The nanobody covered a face of a carboxypeptidase regulatory-like domain-containing protein from Pirellulaceae, where strands bearing polar and hydrophobic side chains lay beside a loop rich in proline and alanine. All structures and binding effects described here were computed, and none was measured.

Target sequence: MLLVPGCFGGNGVPLGSVEGRVTKDGSPISDATVTFFPEEGRPSVGVTDSDGRYSLQFTRDLDGAMVGKHRVNITYGGRQAPPDASDPTRRAKPVKSIPRQDIDWPEDIEVSRSDNTIDFDF

Starting nanobody: QVQLQESGGGLVQAGGSLRLSCAASGTDLSYNDMGWYRQAPGKERELVAGILIVGITNYADSVKGRFTISRDNAKNTVYLQMNSLKPEDTAVYYCAVRDLSGRRPGGLKTYWGQGTQVTVSS

In silico complex, binder last:
């Protein structure tokens, strides 16, 4: 089904399939959440497997991402809770932990209507 | 203004069950990743269970097979079903939402509830 729930009207939203790999210094990063934010509309999300491979889902039932430019966020690692945006003075008490990483990819990423292979190495 | 209200905590004997609820207002949960975190005294707040906008779930190893996260977008509510509870599950449980609406630079904003106490007696 090509229909997109939510704010979009009409049948179907142009989607391109997106898959790729996330690595740091050549090593795969597992359990990373990869989010593609289009200029307008619904983001697409994927989670990397043990080999660092992801594929994007637009909805539970539709794979891919909206065609066009995206900003990309990659989140992985850590047990630290993120700061409370409603009250920045509230902080979890410090304990030893592996820091959580929350990385905004510096470049816009273009998704075409066809199959897209998009890797992230940092 | 995003507001999250947790409920369903309490005192329970080991082996018992609780269901936590988190009702959201000021945001549309269909555009949010959601999660439950917990914090025991003297410990860092840790992720217990998450559910992404597309329905992908993840769990801390210590709760896999015992806890289930789910969402009801029509009620703007996320749940945590907690079965086979152990004294080690004693903590304050916090609902968190990560706002995916709109495109933005610089990290995703996370909003937190006030927490609900879960105490598991032996």
């Amino acid at each position: 089904m090509l229909l997109v729930p939510g704010c979009f009207g009409g049948n179907g939203v142009p989607l391109g399939s997106v898959e790729g790999r996330v690595t740091k210094d050549g090593s795969p990063i597992s359990d990373a959440t990869v989010t593609f934010f289009p200029e307008e509309g619904r983001p697409s999300v994927g989670v990397t497997d043990s080999d660092g491979r992801y594929s994007l889902q637009f909805t539970r039932d539709l794979d891919g991402a909206m065609v066009g430019k995206h900003r990309v966020n990659i989140t992985y690692g850590g047990r630290q809770a993120p700061p409370d945006a409603s009250d920045p003075t509230r902080r979890a008490k410090p304990v030893k932990s592996i820091p959580r990483q929350d990385i905004d990819w510096p470049e816009d990423i273009e998704v075409s209507r066809s199959d897209n292979t998009i890797d992230f190495d940092f | 203004q995003v507001q999250l209200q947790e409920s369903g905590g309490g005192l329970v004997q080991a082996g018992g069950s609780l269901r936590l609820s988190c009702a959201a207002s000021g945001t549309d949960l269909s555009y949010n990743d959601m999660g439950w975190y917990r914090q025991a005294p003297g410990k860092e707040r840790e992720l217990v269970a998450g559910i992404l906008i597309v329905g992908i779930t993840n769990y801390a190893d210590s709760v896999k097979g015992r806890f289930t996260i789910s969402r009801d977008n029509a009620k703007n509510t996320v749940y945590l079903q907690m079965n086979s509870l152990k004294p080690e599950d004693t903590a304050v449980y916090y609902c968190a939402v990560r706002d995916l609406s709109g495109r933005r630079p610089g990290g995703l904003k996370t909003y937190w509830g006030q927490g609900t106490q879960v105490t598991v007696s032996s």

Numbering ran sequentially along each chain, without an antibody scheme. Every mutation was in the binder, and each step was made from, and compared with, the running best.

## Step 1: CDR3

Arg98 to Lys with Leu100 to Asn was predicted to destabilize the complex greatly. Arg98 had hydrogen-bonded to target Thr75, and Leu100 had rested against target Phe37. No reliable pose emerged, but lysine's shorter reach or a polar amide beside the aromatic ring could have been responsible.

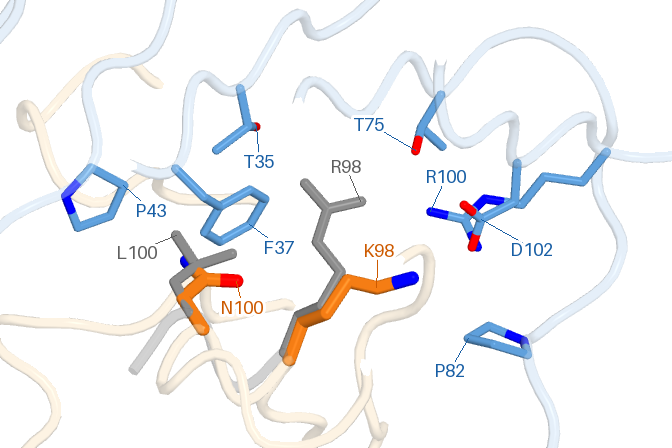
Arg98 to Lys and Leu100 to Asn near target Phe37 and Thr75, with old side chains gray, new ones orange and target residues blue. Each close-up shows one of several predicted models, with close polar atoms joined by dashes; the description keeps to bonds found in a majority of the models.

## Step 2: CDR2 and CDR3

The calculation strongly disfavored Ile53 to Phe, Val54 to Ile and Arg98 to Met. Ile53 had touched target Pro43 and Val45, and Val54 target Gln57 and Thr59. The new contacts were uncertain, though both CDR2 side chains grew and methionine could not replace arginine's hydrogen bond.

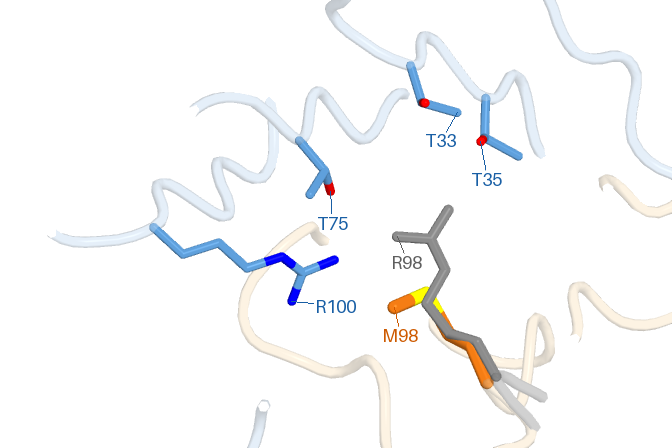
Arg98 to Met near target Thr75 and Arg100.

## Step 3: CDR3

Together, Arg103 to Ala, Gly107 to Ser and Lys109 to Ser were expected to hurt badly. Alanine could not retain the salt bridge to target Asp108, and serine may have disturbed Gly107's backbone hydrogen bond to target Asp104. Lys109 had lain against target Ala85. The variant's placement was unresolved.

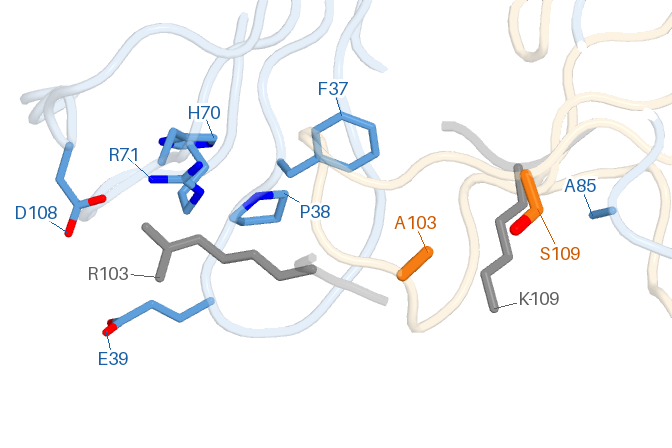
Arg103 to Ala and Lys109 to Ser near target Ala85 and Asp108.

## Step 4: CDR2 and CDR3

Val54 to Leu with Thr110 to Pro was heavily disfavored, leaving no dependable pose. Thr110 had shared a backbone hydrogen bond with target Ala85. Proline, rigid and lacking an amide hydrogen, may have broken that pairing, while leucine may have crowded target Gln57 and Thr59.

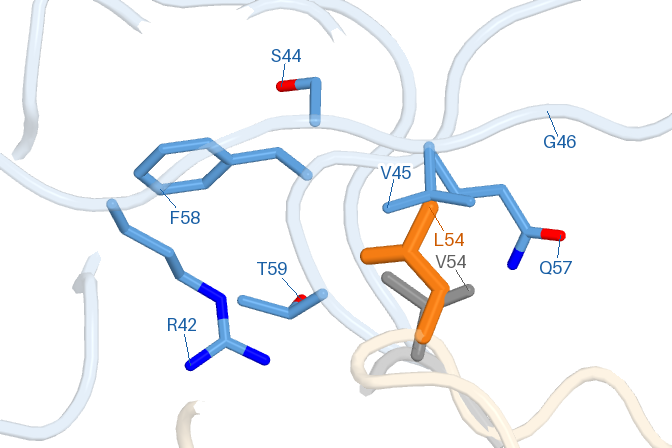
Val54 to Leu near target Gln57 and Thr59.

## Step 5: CDR3

For Arg103 to Ile, Leu108 to His and Tyr111 to Phe, the prediction was a large destabilization. Leu108 had nestled against target Phe37 and Asn73, and Tyr111 against target Ala85. Histidine's polarity or the missing Arg103 salt bridge might have mattered, but the geometry was uncertain.

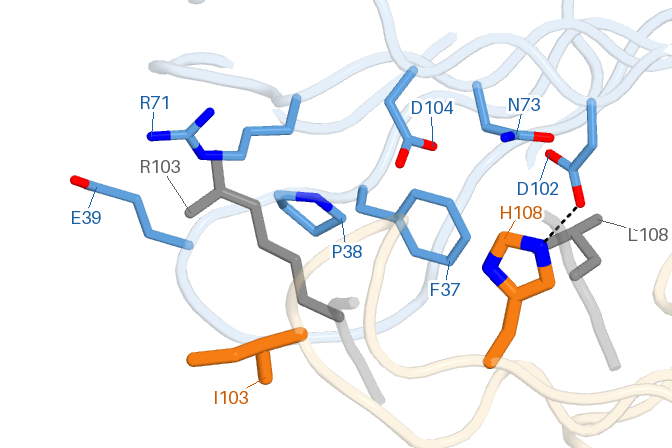
Arg103 to Ile and Leu108 to His near target Phe37, Arg71 and Asn73.

## Step 6: CDR2 and CDR3

Ile53 to Val, Pro105 to Gly and Tyr111 to Lys were predicted to destabilize the complex. Valine offered less surface to target Pro43 and Val45, and lysine removed the ring beside target Ala85. Pro105 had only grazed the target, though glycine could have loosened the loop. No trustworthy pose tested these ideas.

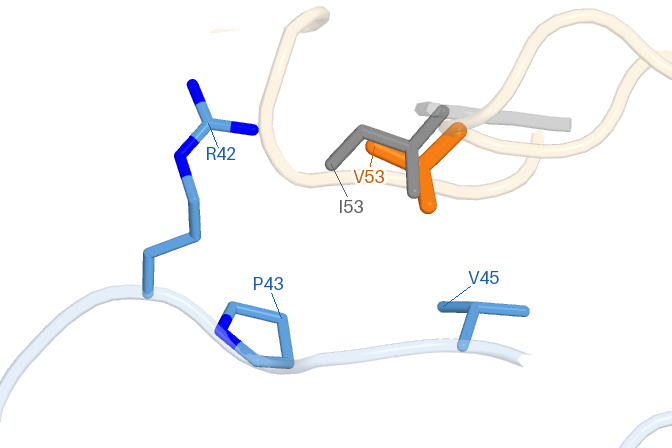
Ile53 to Val near target Pro43 and Val45.

## Step 7: CDR2 and CDR3

Gly55 to Asp with Thr110 to Tyr was favored by the calculation and became the running best. Where glycine had made no lasting contact, Asp55 formed a salt bridge with target Arg60, a plausible source of the gain. Tyr110 did not steadily keep threonine's contacts with target Pro82 and Ala85, and binder Tyr37 lost touch with target Ala81.

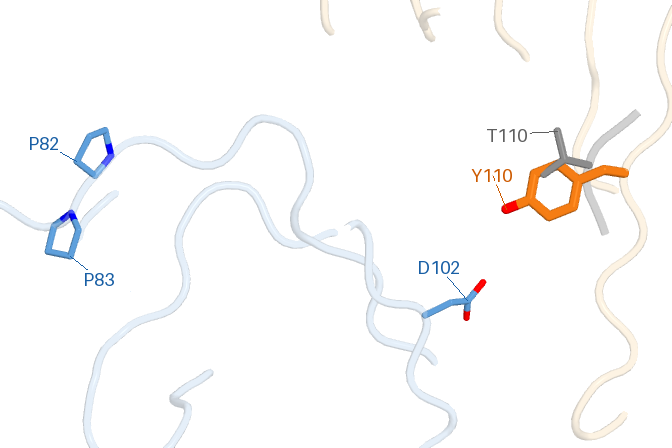
Thr110 to Tyr near target Pro82 and Pro83.

## Step 8: CDR1 and CDR2

Ser30 to Glu, Tyr31 to Glu and Asn58 to Ser were expected to help, and all were carried forward. Position 31 gave up packing against target Pro43, and position 58 its faint contact with target Arg79, while binder Tyr37 regained target Ala81. Both glutamates merely brushed target Arg42, so charge attraction was only a tentative explanation.

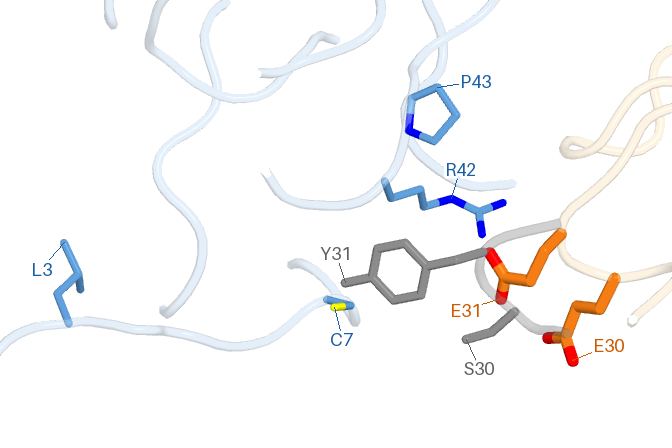
Tyr31 to Glu and Ser30 to Glu near target Arg42 and Pro43.

## Step 9: CDR2 and CDR3

Val54 to Gln with Pro105 to Arg was predicted to be highly destabilizing. Val54 had fitted against target Val45, Gln57 and Thr59, where a longer, polar chain might sit poorly. Arginine also added positive charge near target Arg71. The variant could not be placed reliably.

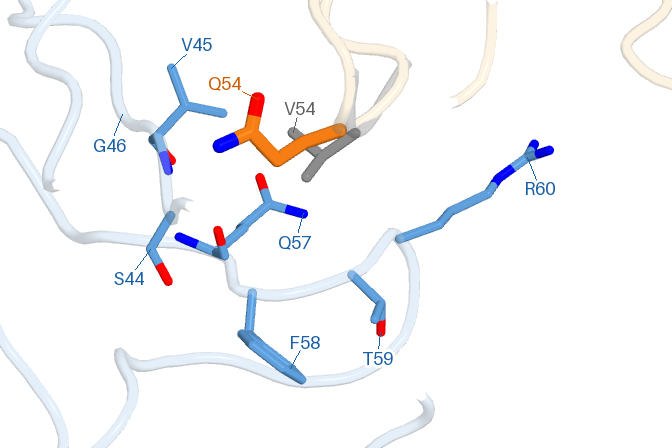
Val54 to Gln near target Val45, Gln57 and Thr59.

## Step 10: CDR2 and CDR3

The calculation heavily disfavored Leu52 to His, Arg98 to Leu and Gly106 to Lys. Leu52 had covered target Thr33 and Val45, and Gly106's backbone had bonded to target Asp104. Leucine could not reproduce Arg98's hydrogen bonds to target Asn73 and Thr75, one possible cause in an unresolved complex.

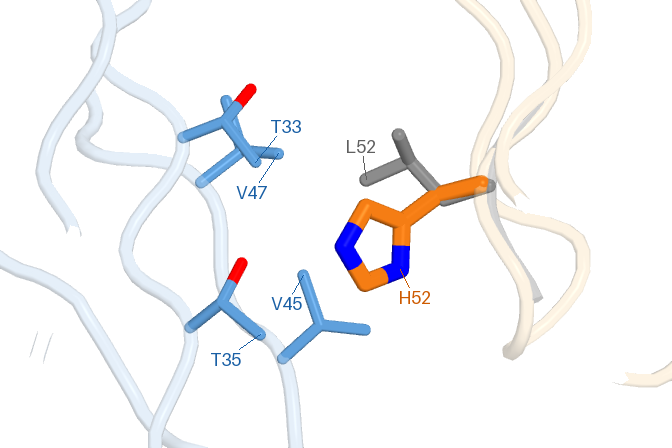
Leu52 to His near target Thr33 and Val45.

## Step 11: CDR3

Lys109 to Leu with Tyr110 to Met was expected to hurt severely. In the running best, Tyr110 now lay against target Pro82, paired backbones with target Ala85 and hydrogen-bonded to target Arg100. Methionine lacked its ring and hydroxyl, and leucine changed the neighboring contact with target Ala85. No clear pose separated these effects.

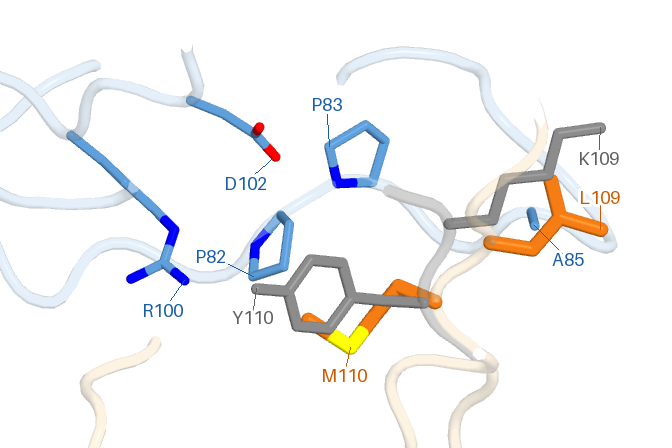
Tyr110 to Met and Lys109 to Leu near target Pro82, Ala85 and Arg100.

## Step 12: CDR2 and CDR3

Val54 to Phe, Arg103 to Ala and Lys109 to Ser were strongly disfavored, with no settled pose. By then Arg103 held target Arg71 only through a backbone hydrogen bond, which alanine could in principle keep. Suspicion therefore fell more on phenylalanine's bulk or serine's smaller surface beside target Ala85.

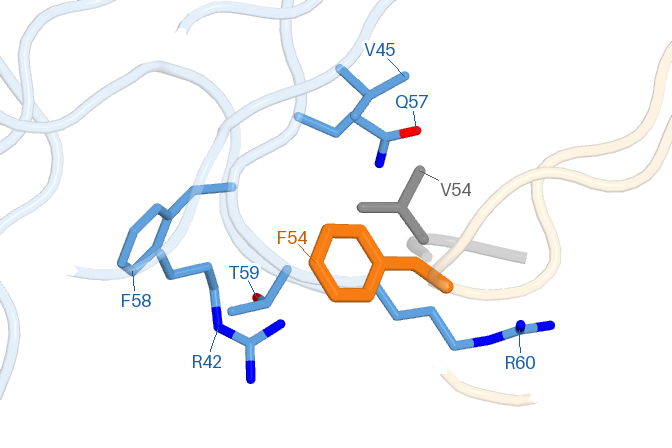
Val54 to Phe near target Val45, Gln57 and Thr59.

## Step 13: CDR2 and CDR3

Ile56 to Thr, Gly106 to Asp and Lys109 to Gln were predicted to destabilize the complex sharply. Threonine offered target Val47 less hydrophobic surface, and aspartate might have repelled target Asp104, formerly Gly106's partner. Glutamine's contact with target Ala85, like the whole pose, remained uncertain.

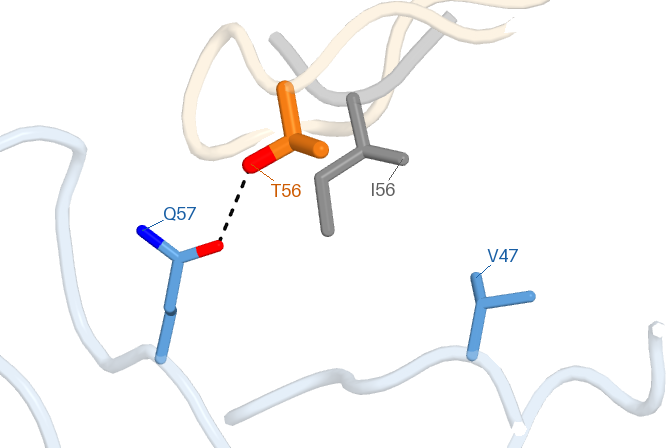
Ile56 to Thr near target Val47 and Gln57.

## Step 14: CDR1 and CDR2

With Glu30 to Lys, Leu52 to Phe and Asp55 to His, the expected harm was large. The mutations removed negative charges near target Arg42 and Arg60, including the salt-bridge partner of the latter, and added bulk beside target Thr33 and Val45. Any could have contributed, and no credible pose emerged.

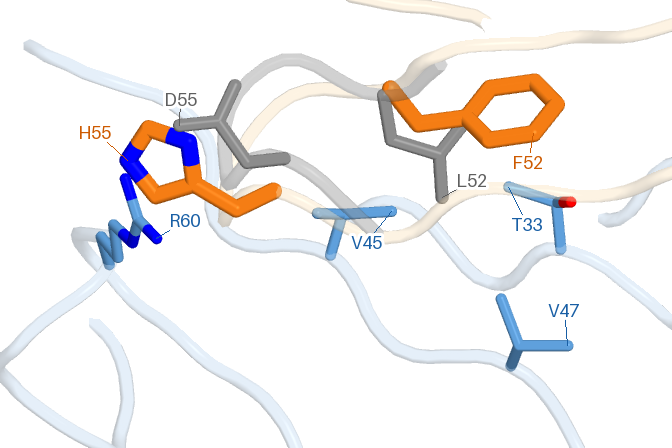
Leu52 to Phe and Asp55 to His near target Thr33, Val45 and Arg60.

## Step 15: All three CDRs

Asn32 to Phe, Val54 to Thr and Tyr110 to Thr were greatly disfavored. Asn32 had made no persistent contact. Threonine kept Val54's shape but added polarity beside target Val45, while the reversion at 110 removed the tyrosine that had reached target Arg100. The new arrangement was undetermined.

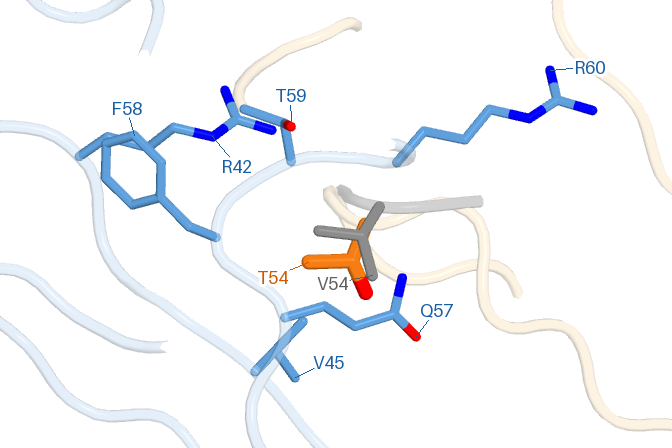
Val54 to Thr near target Val45, Gln57 and Thr59.

## Step 16: CDR1 and CDR3

Asp28 to Ile, Arg103 to Gly and Pro105 to Gln were predicted to stabilize the complex, giving a new running best. The new residues made little or no contact, but binder Arg104 now lay against target Glu39 and Arg71 and formed a salt bridge with target Asp108. A more pliable loop may have allowed this, outweighing the lost contacts of binder Leu52, Ile53 and Gly106 with target Val45, Arg42 and Asp104, respectively.

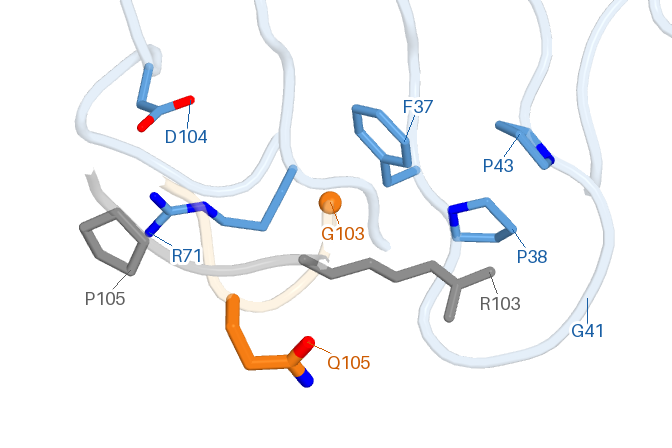
Arg103 to Gly and Pro105 to Gln near target Phe37 and Arg71.

## Step 17: CDR2 and CDR3

Asp55 to Ser, Arg98 to Tyr and Gly103 to Asn were expected to hurt greatly. Serine forfeited the salt bridge to target Arg60, tyrosine may not have preserved the bond to target Thr75, and asparagine may have constrained the loop. No reliable pose distinguished these possibilities.

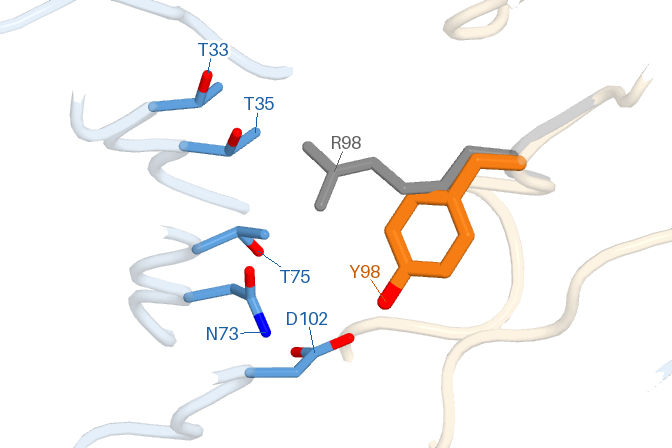
Arg98 to Tyr near target Asn73 and Thr75.

## Step 18: CDR2 and CDR3

The calculation strongly disfavored Val54 to Asn with Gly107 to Tyr. Asn54 kept valine's packing and added hydrogen bonds to target Gln57 and the backbone of target Val45. However, position 107 lost its bond to target Asp104, the pose shifted, and binder Tyr37 and Arg45 parted from target Ala81. Those losses apparently outweighed the new bonds.

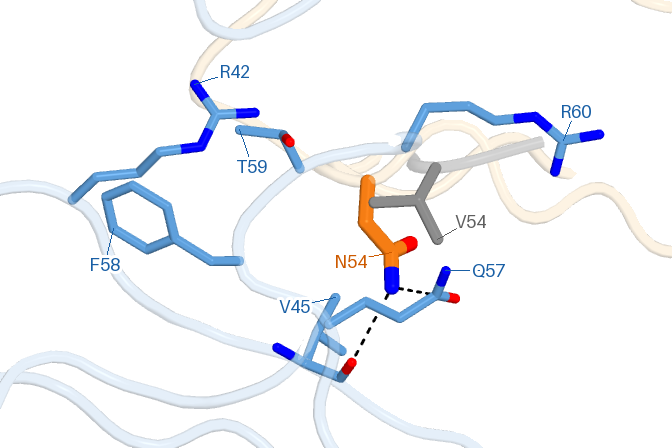
Val54 to Asn near target Val45, Gln57 and Thr59.

## What the predictions favored

The best design came from step 16 and included the mutations of steps 7 and 8. It was predicted to form a far more stable complex than the starting nanobody, with a confidently modelled interface.

Final nanobody: QVQLQESGGGLVQAGGSLRLSCAASGTILEENDMGWYRQAPGKERELVAGILIVDITSYADSVKGRFTISRDNAKNTVYLQMNSLKPEDTAVYYCAVRDLSGGRQGGLKYYWGQGTQVTVSS

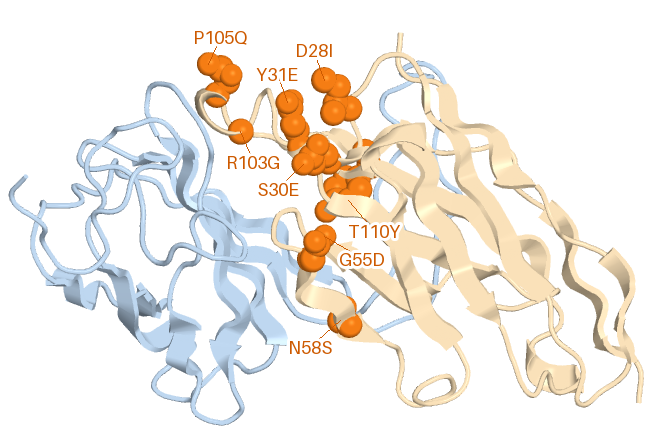
The whole final complex, with the target pale blue, the binder pale orange and side chains differing from the start as orange spheres.

Because mutations always came in groups, no single residue's contribution was isolated. Overall, the predictions favored aliphatic binder residues at 52, 53, 54 and 56 over target Thr33, Pro43, Val45 and Val47, and leucines at 100 and 108 against target Phe37. Binder Tyr37, Lys109, Tyr110, Tyr111 and Trp112 covered the target loop from Ala81 to Ser86, while framework Glu44 hydrogen-bonded to target Ser97.

The favored polar pairings joined binder Asp55 to target Arg60, binder Arg104 to target Asp108, and binder Arg98 to target Thr75. Glycine at binder position 107 kept a backbone bond to target Asp104. The calculations argued against combinations that replaced Val54, Arg98 or Lys109, removed the charge at 55, or put side chains at 106 or 107, and favored leaving the packed center intact while changing its lightly engaged edges.